# Nanobody mutants against a bacterial ArsR/SmtB family metalloregulator

The target is a bacterial transcription factor of the ArsR/SmtB metalloregulator family.

Target sequence: MTRASALHAALADPTREQIVRLLIEGERSVGEIADKLPVSRPAVSKHLRLLESVELVSVRSEGTRNVYSVKPESIAVLRDELDKMWERALARFALVANNKSKPTTKRQK

Starting nanobody, numbered sequentially along the chain: QVQLVESGGGVVQPGRSLRLSCAASGFTSIFNLMGWYRQAPGKQRELVARIGSFGGSTNYADSVKGRFTISRDNSKNTMYLQMNSLKPEDTAVYYCAAEDFSDLGTEYEHWGQGTQVTVSS

Predicted starting complex, target first:
């Protein structure tokens, strides 16, 4: 499984999507995330470790608490994969459009 | 079953280096965090370093930052801990550990048997 596929799989869960949306707005501790979501602190912590395992988030120590943030490099991985898909789709559309623009191949009337 | 086997421990003088290895097998998911923990006599087991599935996300205990480097080679299913500038305070049993997450977010902890690192003159 590629890194992009792992990132997509991690974001498929609604709770993890909500966690990532909060972290895009700023770094947060487990408690700060749990205060904003209808999910227990242990469940939030588990989701954060899963997100860390696929490298979508990073963690740093701040005194006695762990603070999580989104990794911009991982967002770039997702963006690059979508860009590649877009480029391939555009190339195919151009090929199809060129074939349909040849009116001498139509038999009408 | 996940299996973790440590190697590379030993007795060294202060200021020297050691490299620990952890051979892993049996992961069923790409959602795993691997790490090194240590336990000195009479103390609680503590995190030394952990690393994400692709080797690009690391976390270190403050006491080892700048001296220890965690890495992993997924082609060999092996995690490493390069320990430089060793101090007597680094003396401990070092354990390889892994968290393996299910699709539903359930985590399973796995531990190796440990390897002794002793730093003394």
């Amino acid at each position: 499984m590629t890194r992009a596929s792992a990132l997509h799989a991690a974001l498929a869960d609604p709770t993890r999507e909500q966690i990532v949306r909060l972290l895009i707005e700023g770094e947060r501790s487990v408690g700060e995330i749990a205060d904003k979501l209808p999910v227990s602190r242990p469940a939030v912590s588990k989701h954060l470790r899963l997100l860390e395992s696929v490298e979508l988030v990073s963690v740093r120590s701040e005194g006695t608490r762990n603070v999580y943030s989104v990794k911009p490099e991982s967002i770039a991985v997702l963006r690059d994969e979508l860009d590649k898909m877009w480029e391939r789709a555009l190339a195919r559309f151009a090929l199809v459009a060129n074939n349909k623009s040849k009116p001498t191949t139509k038999r009408q009337k | 079953q996940v299996q973790l086997v440590e190697s590379g421990g030993g007795v060294v003088q202060p200021g020297r280096s050691l490299r620990l290895s952890c051979a892993a097998s049996g992961f069923t998911s790409i959602f795993n965090l691997m790490g090194w923990y240590r336990q000195a006599p009479g103390k609680q087991r503590e995190l030394v370093a952990r690393i994400g599935s692709f080797g690009g996300s690391t976390n270190y205990a403050d006491s080892v930052k700048g001296r220890f480097t965690i890495s992993r080679d997924n082609s060999k299913n092996t995690m490493y801990l390069q320990m430089n500038s060793l101090k007597p305070e680094d003396t401990a049993v070092y354990y390889c550990a892994a968290e393996d997450f299910s699709d539903l977010g359930t985590e399973y902890e796995h531990w190796g048997q440990g390897t002794q690192v002793t730093v003394s003159s």

All structures and binding effects here are computed, and experiments might show something different.

## CDR3 and CDR2 side chains

The first mutant combines S102T and E107K in the binder's CDR3, and predicted affinity is about the same. Position 102 only grazes target L50 with either side chain. Binder E107 lies against target K46 and forms a salt bridge with target R49, while lysine loses the bridge and most of the K46 contact. That ion pair appears dispensable here. The starting sequence remains the working design.

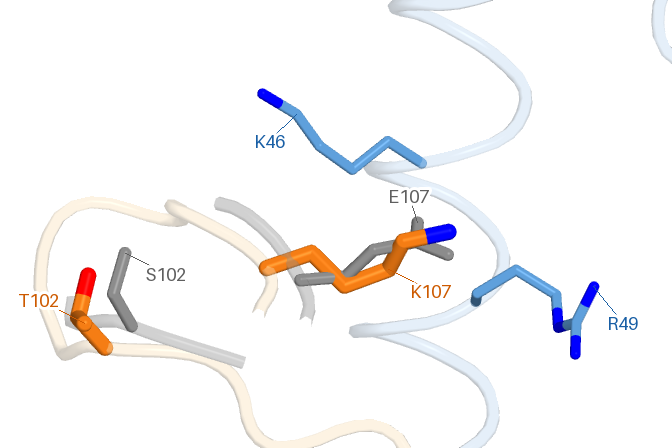
Binder mutations E107K and S102T beside target K46 and R49, with old side chains in gray, new ones in orange and target residues in blue. Throughout, dashed lines are the polar contacts of just the one model drawn; only those that persist from model to model count as bonds in the text.

Pairing S57N in CDR2 with E107D in CDR3 is predicted to be tolerated, without gain. The asparagine stays against target E55 and trades a backbone hydrogen bond there for bonds to target K71 and the backbone of target E52 and V57. The shorter acid at binder 107 still touches target K46 but loses the bridge to R49. Neither mutation is kept.

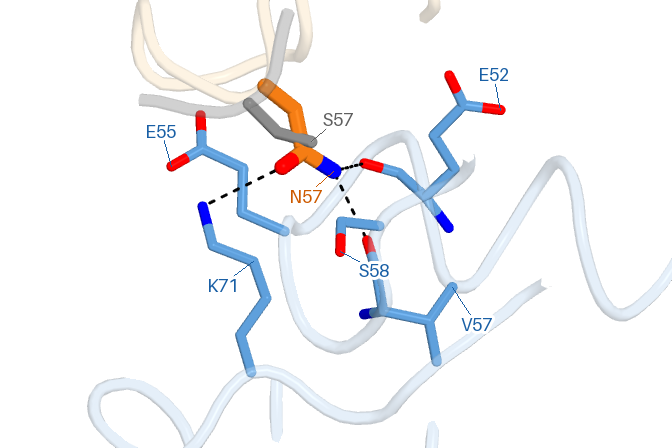
Binder mutation S57N with target E52, E55, V57, S58 and K71.

F54T, in CDR2, is strongly disfavored by the calculation. The original phenylalanine rests against target R3, A6, V54 and E55, and its backbone hydrogen-bonds to E55. With threonine, the binder can no longer be placed reliably. A small, polar, branched residue probably cannot cover the surface that the ring covers.

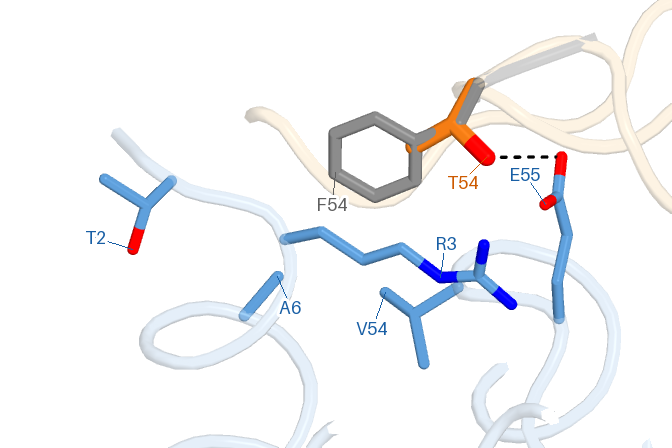
Binder mutation F54T with target T2, R3, A6, V54 and E55.

With S57N alone, the modelled interaction is essentially unchanged. Asparagine again bonds to target K71 and the backbone of target E52 and V57, and it touches target E55 and S58. New hydrogen bonds often bring little, because polar groups must give up water to form them, and that may apply here. The working design keeps serine.

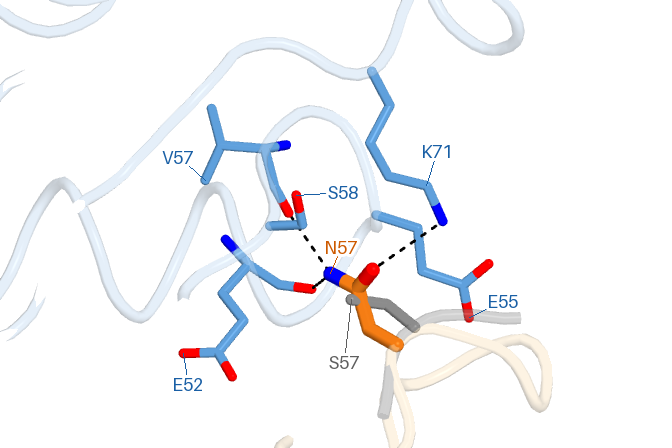
Binder mutation S57N among target E52, E55, V57, S58 and K71.

The calculation is indifferent to T106D in CDR3. Threonine only brushes target K46, and aspartate has no lasting contact with the target. An acid at this position seems poorly placed to use the nearby lysine, and it is not carried forward.

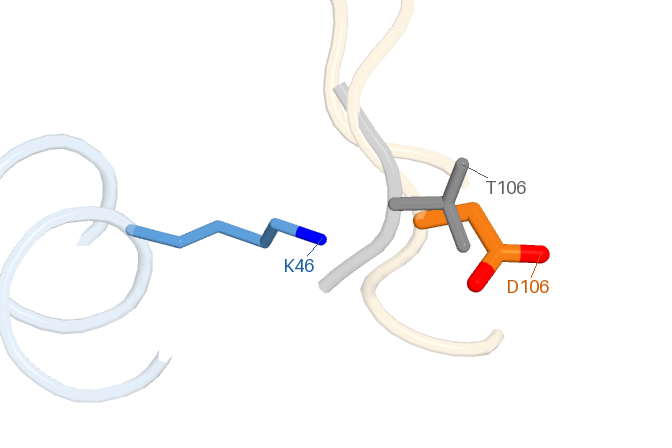
Binder mutation T106D with target K46.

Next come G56S in CDR2 and E99Q in CDR3, and predicted affinity is higher. Serine keeps the backbone hydrogen bonds that glycine makes to target E55 and K71, and its hydroxyl adds bonds to target R3 and E55. Glutamine gives up the salt bridge between binder E99 and target R49. Elsewhere, binder F31 gains target A6 and leaves L50, binder S57 meets target K71, and binder F101 leaves target K46. The hydroxyl is a plausible source of the gain, but neither mutation is tested alone. Both enter the working design.

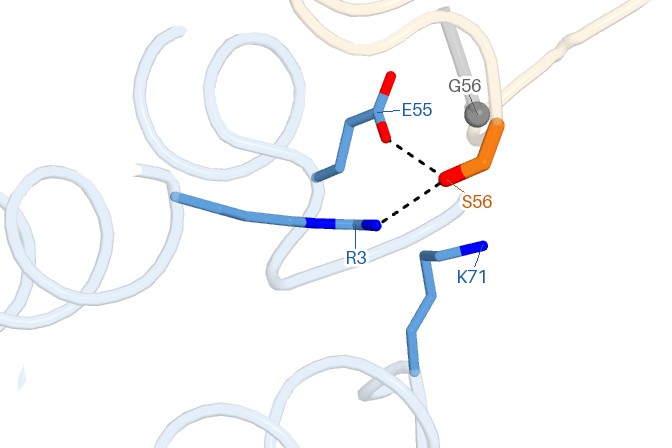
Binder mutation G56S with target R3, E55 and K71.

## Facing the target helix from K46 to S53

When F101K and L104R are introduced together in CDR3, the modelled interaction gets much weaker. In the working design, F101 lies across target R49, L50 and S53, and L104 touches target A9 and L50. The mutant has no dependable binding geometry. Both mutations replace a nonpolar side chain with a cation near a helix that is already basic, so lost packing and repulsion are likely causes. Their separate effects are unknown.

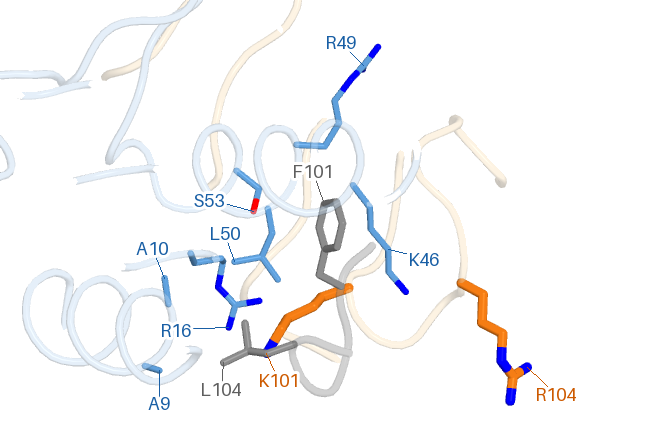
Binder mutations F101K and L104R with target A9, R16, K46, R49, L50 and S53.

The CDR1 pair I30V and L33E is predicted to be very damaging. Binder I30 contacts target M1 and A6, while binder L33 sits against target R49, E52 and S53. No convincing complex emerges after the change. Valine is only a little smaller than isoleucine, whereas glutamate puts a charge into a packed site beside target E52. L33E is therefore the likelier cause, though it is not isolated.

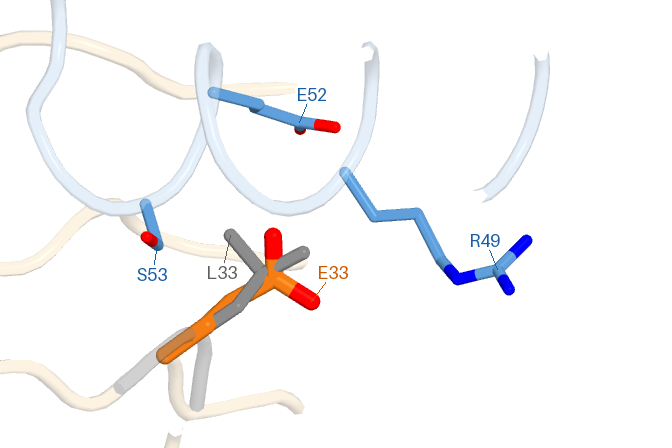
Binder mutation L33E, overlaid on the earlier design's pose, with target R49, E52 and S53.

G105D, a single mutation in CDR3, is strongly favored by the calculation. Glycine makes only glancing contact with target K46, while the aspartate residue forms a backbone hydrogen bond to it. Binder F31 also picks up target A9. These changes are modest for so large an effect. Aspartate may restrict a flexible loop, or its charge may suit the basic surroundings of target K46 and R49. The working design now carries G56S, E99Q and G105D.

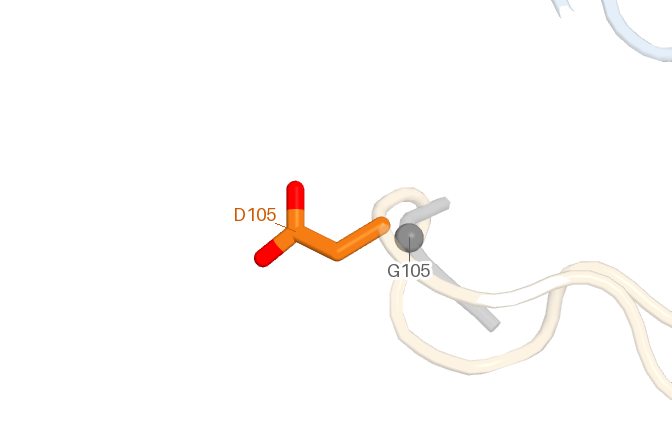
Binder mutation G105D, with no target residue near enough to be drawn.

Combining the reversion D105G with E107D makes predicted affinity much lower. Binder D107 keeps the salt bridge to target R49 but no longer leans on K46, and binder F31 loses target A9. Glycine at 105 retains the backbone bond to target K46 this time, so that bond alone cannot explain the value of aspartate. Since E107D is tolerated in an earlier pair, the loss of binder D105 is the more probable cause. The working design stays as it is.

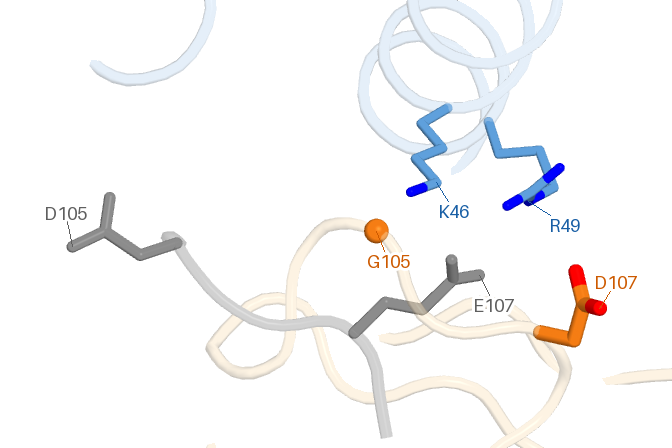
Binder mutations E107D and D105G with target K46 and R49, the old binder overlaid on the new pose.

## The target's N-terminal patch and V54

A mutant with F31L in CDR1 and F54M in CDR2 is heavily disfavored by the calculation. Binder F31 covers target M1, A6, A9 and V54, and binder F54 shares target A6 and V54 with it. Without these rings, the prediction fails to settle on a binding mode. Both replacements are hydrophobic, which suggests that aromatic shape or size matters at one position or both.

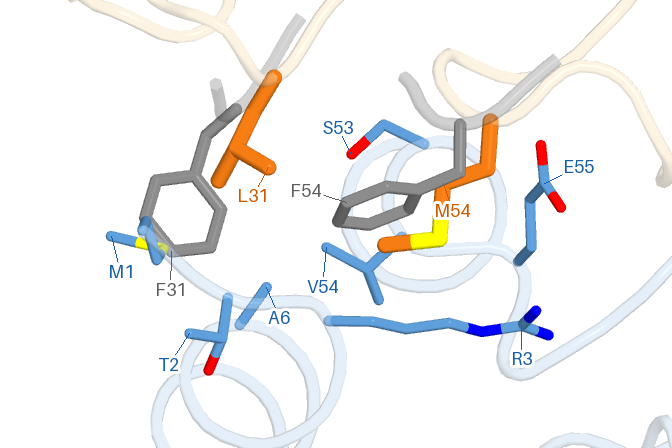
Binder mutations F54M and F31L with target M1, R3, A6, V54 and E55.

With F31W in CDR1 and S53K in CDR2, the modelled interaction gets weaker. Tryptophan keeps the phenylalanine's contacts and also reaches target L50. Lysine preserves the backbone-to-backbone bond with target S53 but loses the bond from the serine hydroxyl to that residue's backbone. Binder S57 gains a bond to the backbone of target V57, while binder D105 comes close to the like-charged target D13. The lost hydroxyl or the repulsion may outweigh the wider contact, though the larger ring could also be a cost. Neither mutation is kept.

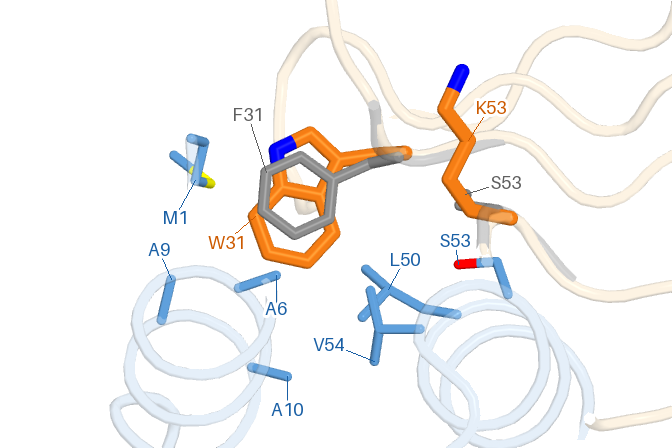
Binder mutations F31W and S53K with target M1, A6, A9, L50, S53 and V54.

For F54I with S57H, both in CDR2, predicted affinity is far lower. The mutations remove the ring that lies against target R3, A6, V54 and E55 and enlarge the serine beside target E55. The resulting complex is too uncertain for its contacts to be read. Every mutant that replaces binder F54 has fared this way, which points to the missing ring, although histidine may contribute.

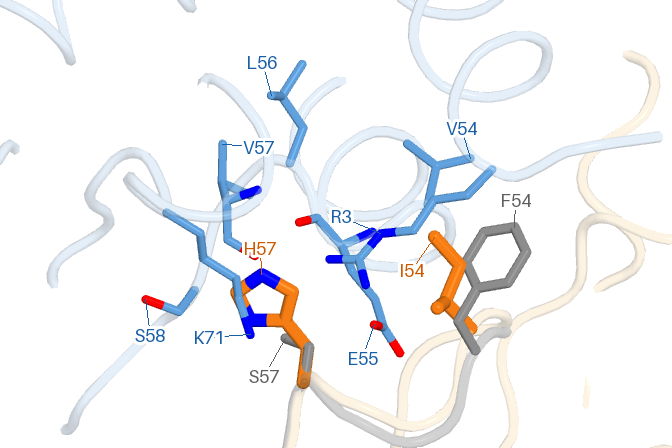
Binder mutations F54I and S57H, overlaid on the earlier design's pose, with target R3, V54, E55, S58 and K71.

## Around target E55, K71 and the adjoining helix

S56R and S57T, neighbours in CDR2, are predicted to be tolerated, with no real change. Arginine keeps the backbone bond to target E55, but loses the hydroxyl bond to it and the backbone bond to target K71. It also brings positive charge near target R3. Threonine holds on to target E55, adds contact with S58 and K71, and hydrogen-bonds to K71. Gains and losses may cancel, and the working design keeps both serines.

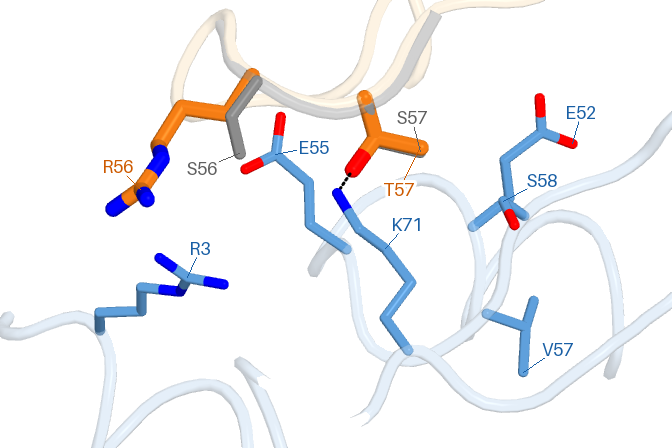
Binder mutations S57T and S56R with target R3, E55, S58 and K71.

Introducing L33W in CDR1 and S56W in CDR2 makes the modelled interaction far weaker. The leucine normally fits against target R49, E52 and S53, and the serine bonds to target E55 and K71. The double tryptophan mutant has no trustworthy placement, probably because of crowding. Position 56 accepts a long arginine in the previous mutant, so position 33 may be the tighter site, but a rigid indole could be troublesome at either.

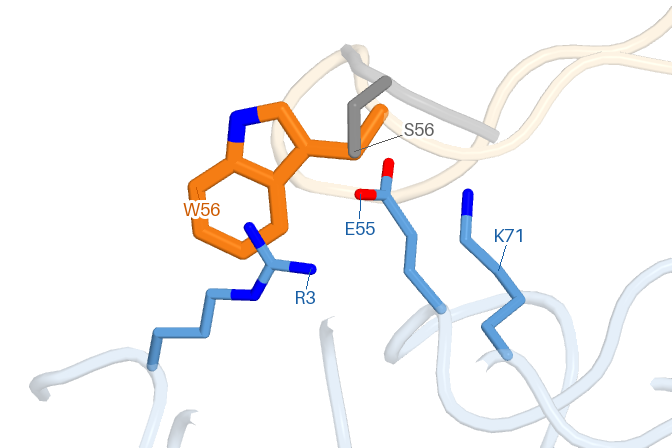
Binder mutation S56W, overlaid on the earlier design's pose, with target R3, E55 and K71.

N32L in CDR1 together with S57N in CDR2 is disfavored by the calculation. Position 32 hardly reaches target S53 before or after. Binder N57 again bonds to target K71 and the backbone of target E52 and V57. Meanwhile, binder F31 loses target A9, and binder D105 approaches target D13. S57N is neutral in the starting design, so N32L may be disturbing CDR1, although the background has also changed.

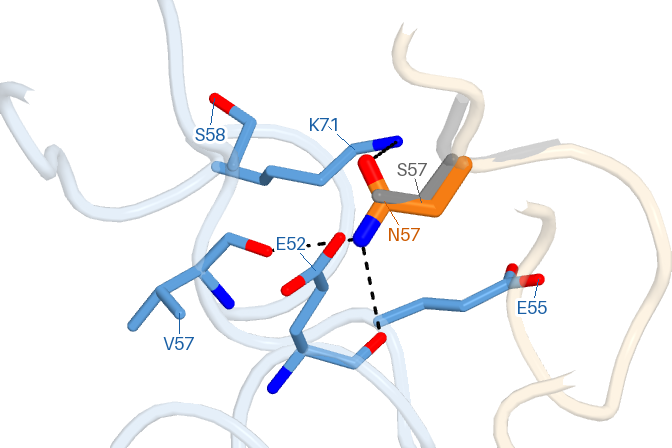
Binder mutation S57N beside target E52, E55, V57, S58 and K71.

F101L alone, in CDR3, is predicted to be severely damaging. Phenylalanine spans target R49, L50 and S53, whereas leucine reaches only R49. The effects spread: binder F31 loses target M1, binder N59 loses target V59, and the backbone bond to target K46 passes from binder D105 to L104. New contacts of binder L104 with target K46 and binder F54 with target T2 do not compensate. The ring appears to help seat the whole binder, and it stays in the working design.

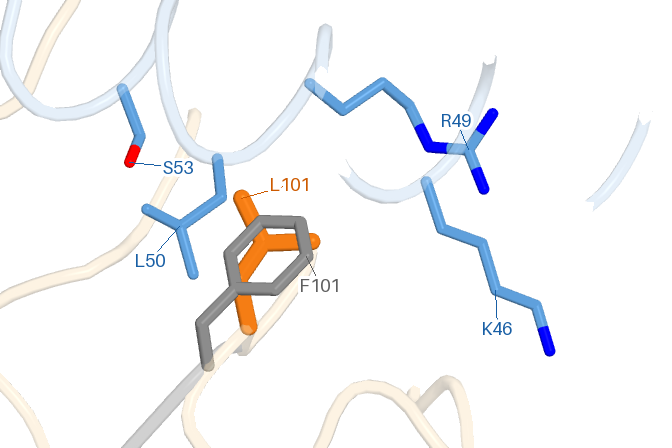
Binder mutation F101L with target K46, R49, L50 and S53.

With S56Y and S57R in CDR2, predicted affinity is much lower. Tyrosine keeps only the backbone bond to target E55, losing the serine's side-chain bond to it and the backbone bond to target K71. Arginine lies along target E55, K71 and E73 and forms a salt bridge with E73, but it also sits near target R3. Binder L104 gains target A9, and binder E107 gains packing against target R49. Repulsion, lost bonds and bulk in a tight turn may together outweigh these additions.

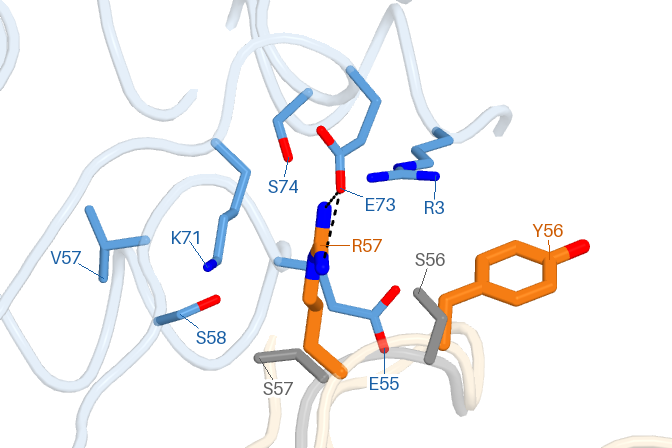
Binder mutations S57R and S56Y with target R3, E55, K71 and E73.

## The whole interface

The best design overall carries G56S, E99Q and G105D. Its predicted affinity is much higher than that of the starting nanobody, and its interface is modelled with moderate confidence.

Final sequence: QVQLVESGGGVVQPGRSLRLSCAASGFTSIFNLMGWYRQAPGKQRELVARIGSFGSSTNYADSVKGRFTISRDNSKNTMYLQMNSLKPEDTAVYYCAAQDFSDLDTEYEHWGQGTQVTVSS

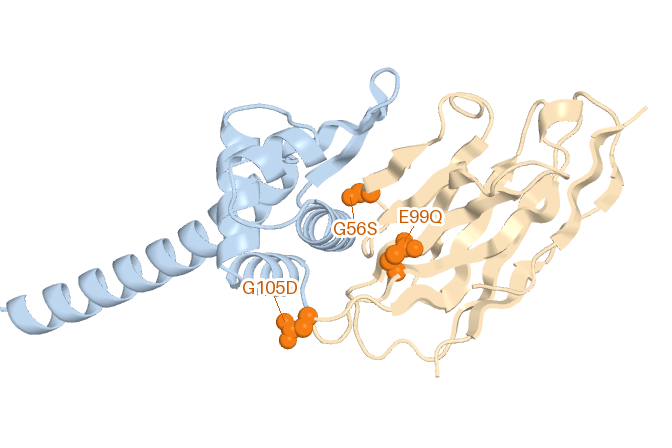
The final complex, with the target in pale blue, the binder in pale orange and the side chains that differ from the start as orange spheres.

The predictions favor a binder with an aromatic core. Phenylalanine is preferred at binder 54, against target R3, A6, V54 and E55, and at binder 101, across target R49, L50 and S53. Single mutations support both choices. Binder F31 and L33 extend this nonpolar surface, and binder S53 bonds to the target backbone. These also seem worth keeping, though the evidence comes only from paired mutations.

Around the core, the calculation favors small polar side chains. Aspartate at binder 105, near target K46, gives the clearest gain. Serine at binder 56, facing target E55 and K71, is favored together with glutamine at 99. Binder positions 57, 102, 106 and 107 accept some substitutions without predicted benefit.

The predictions argue against shrinking the aromatic rings, putting charges into the nonpolar contacts, and adding large rings at binder 33 and 56. They give little reason to pursue extra hydrogen bonds or salt bridges for their own sake, since several mutants gain such contacts without any rise in predicted affinity.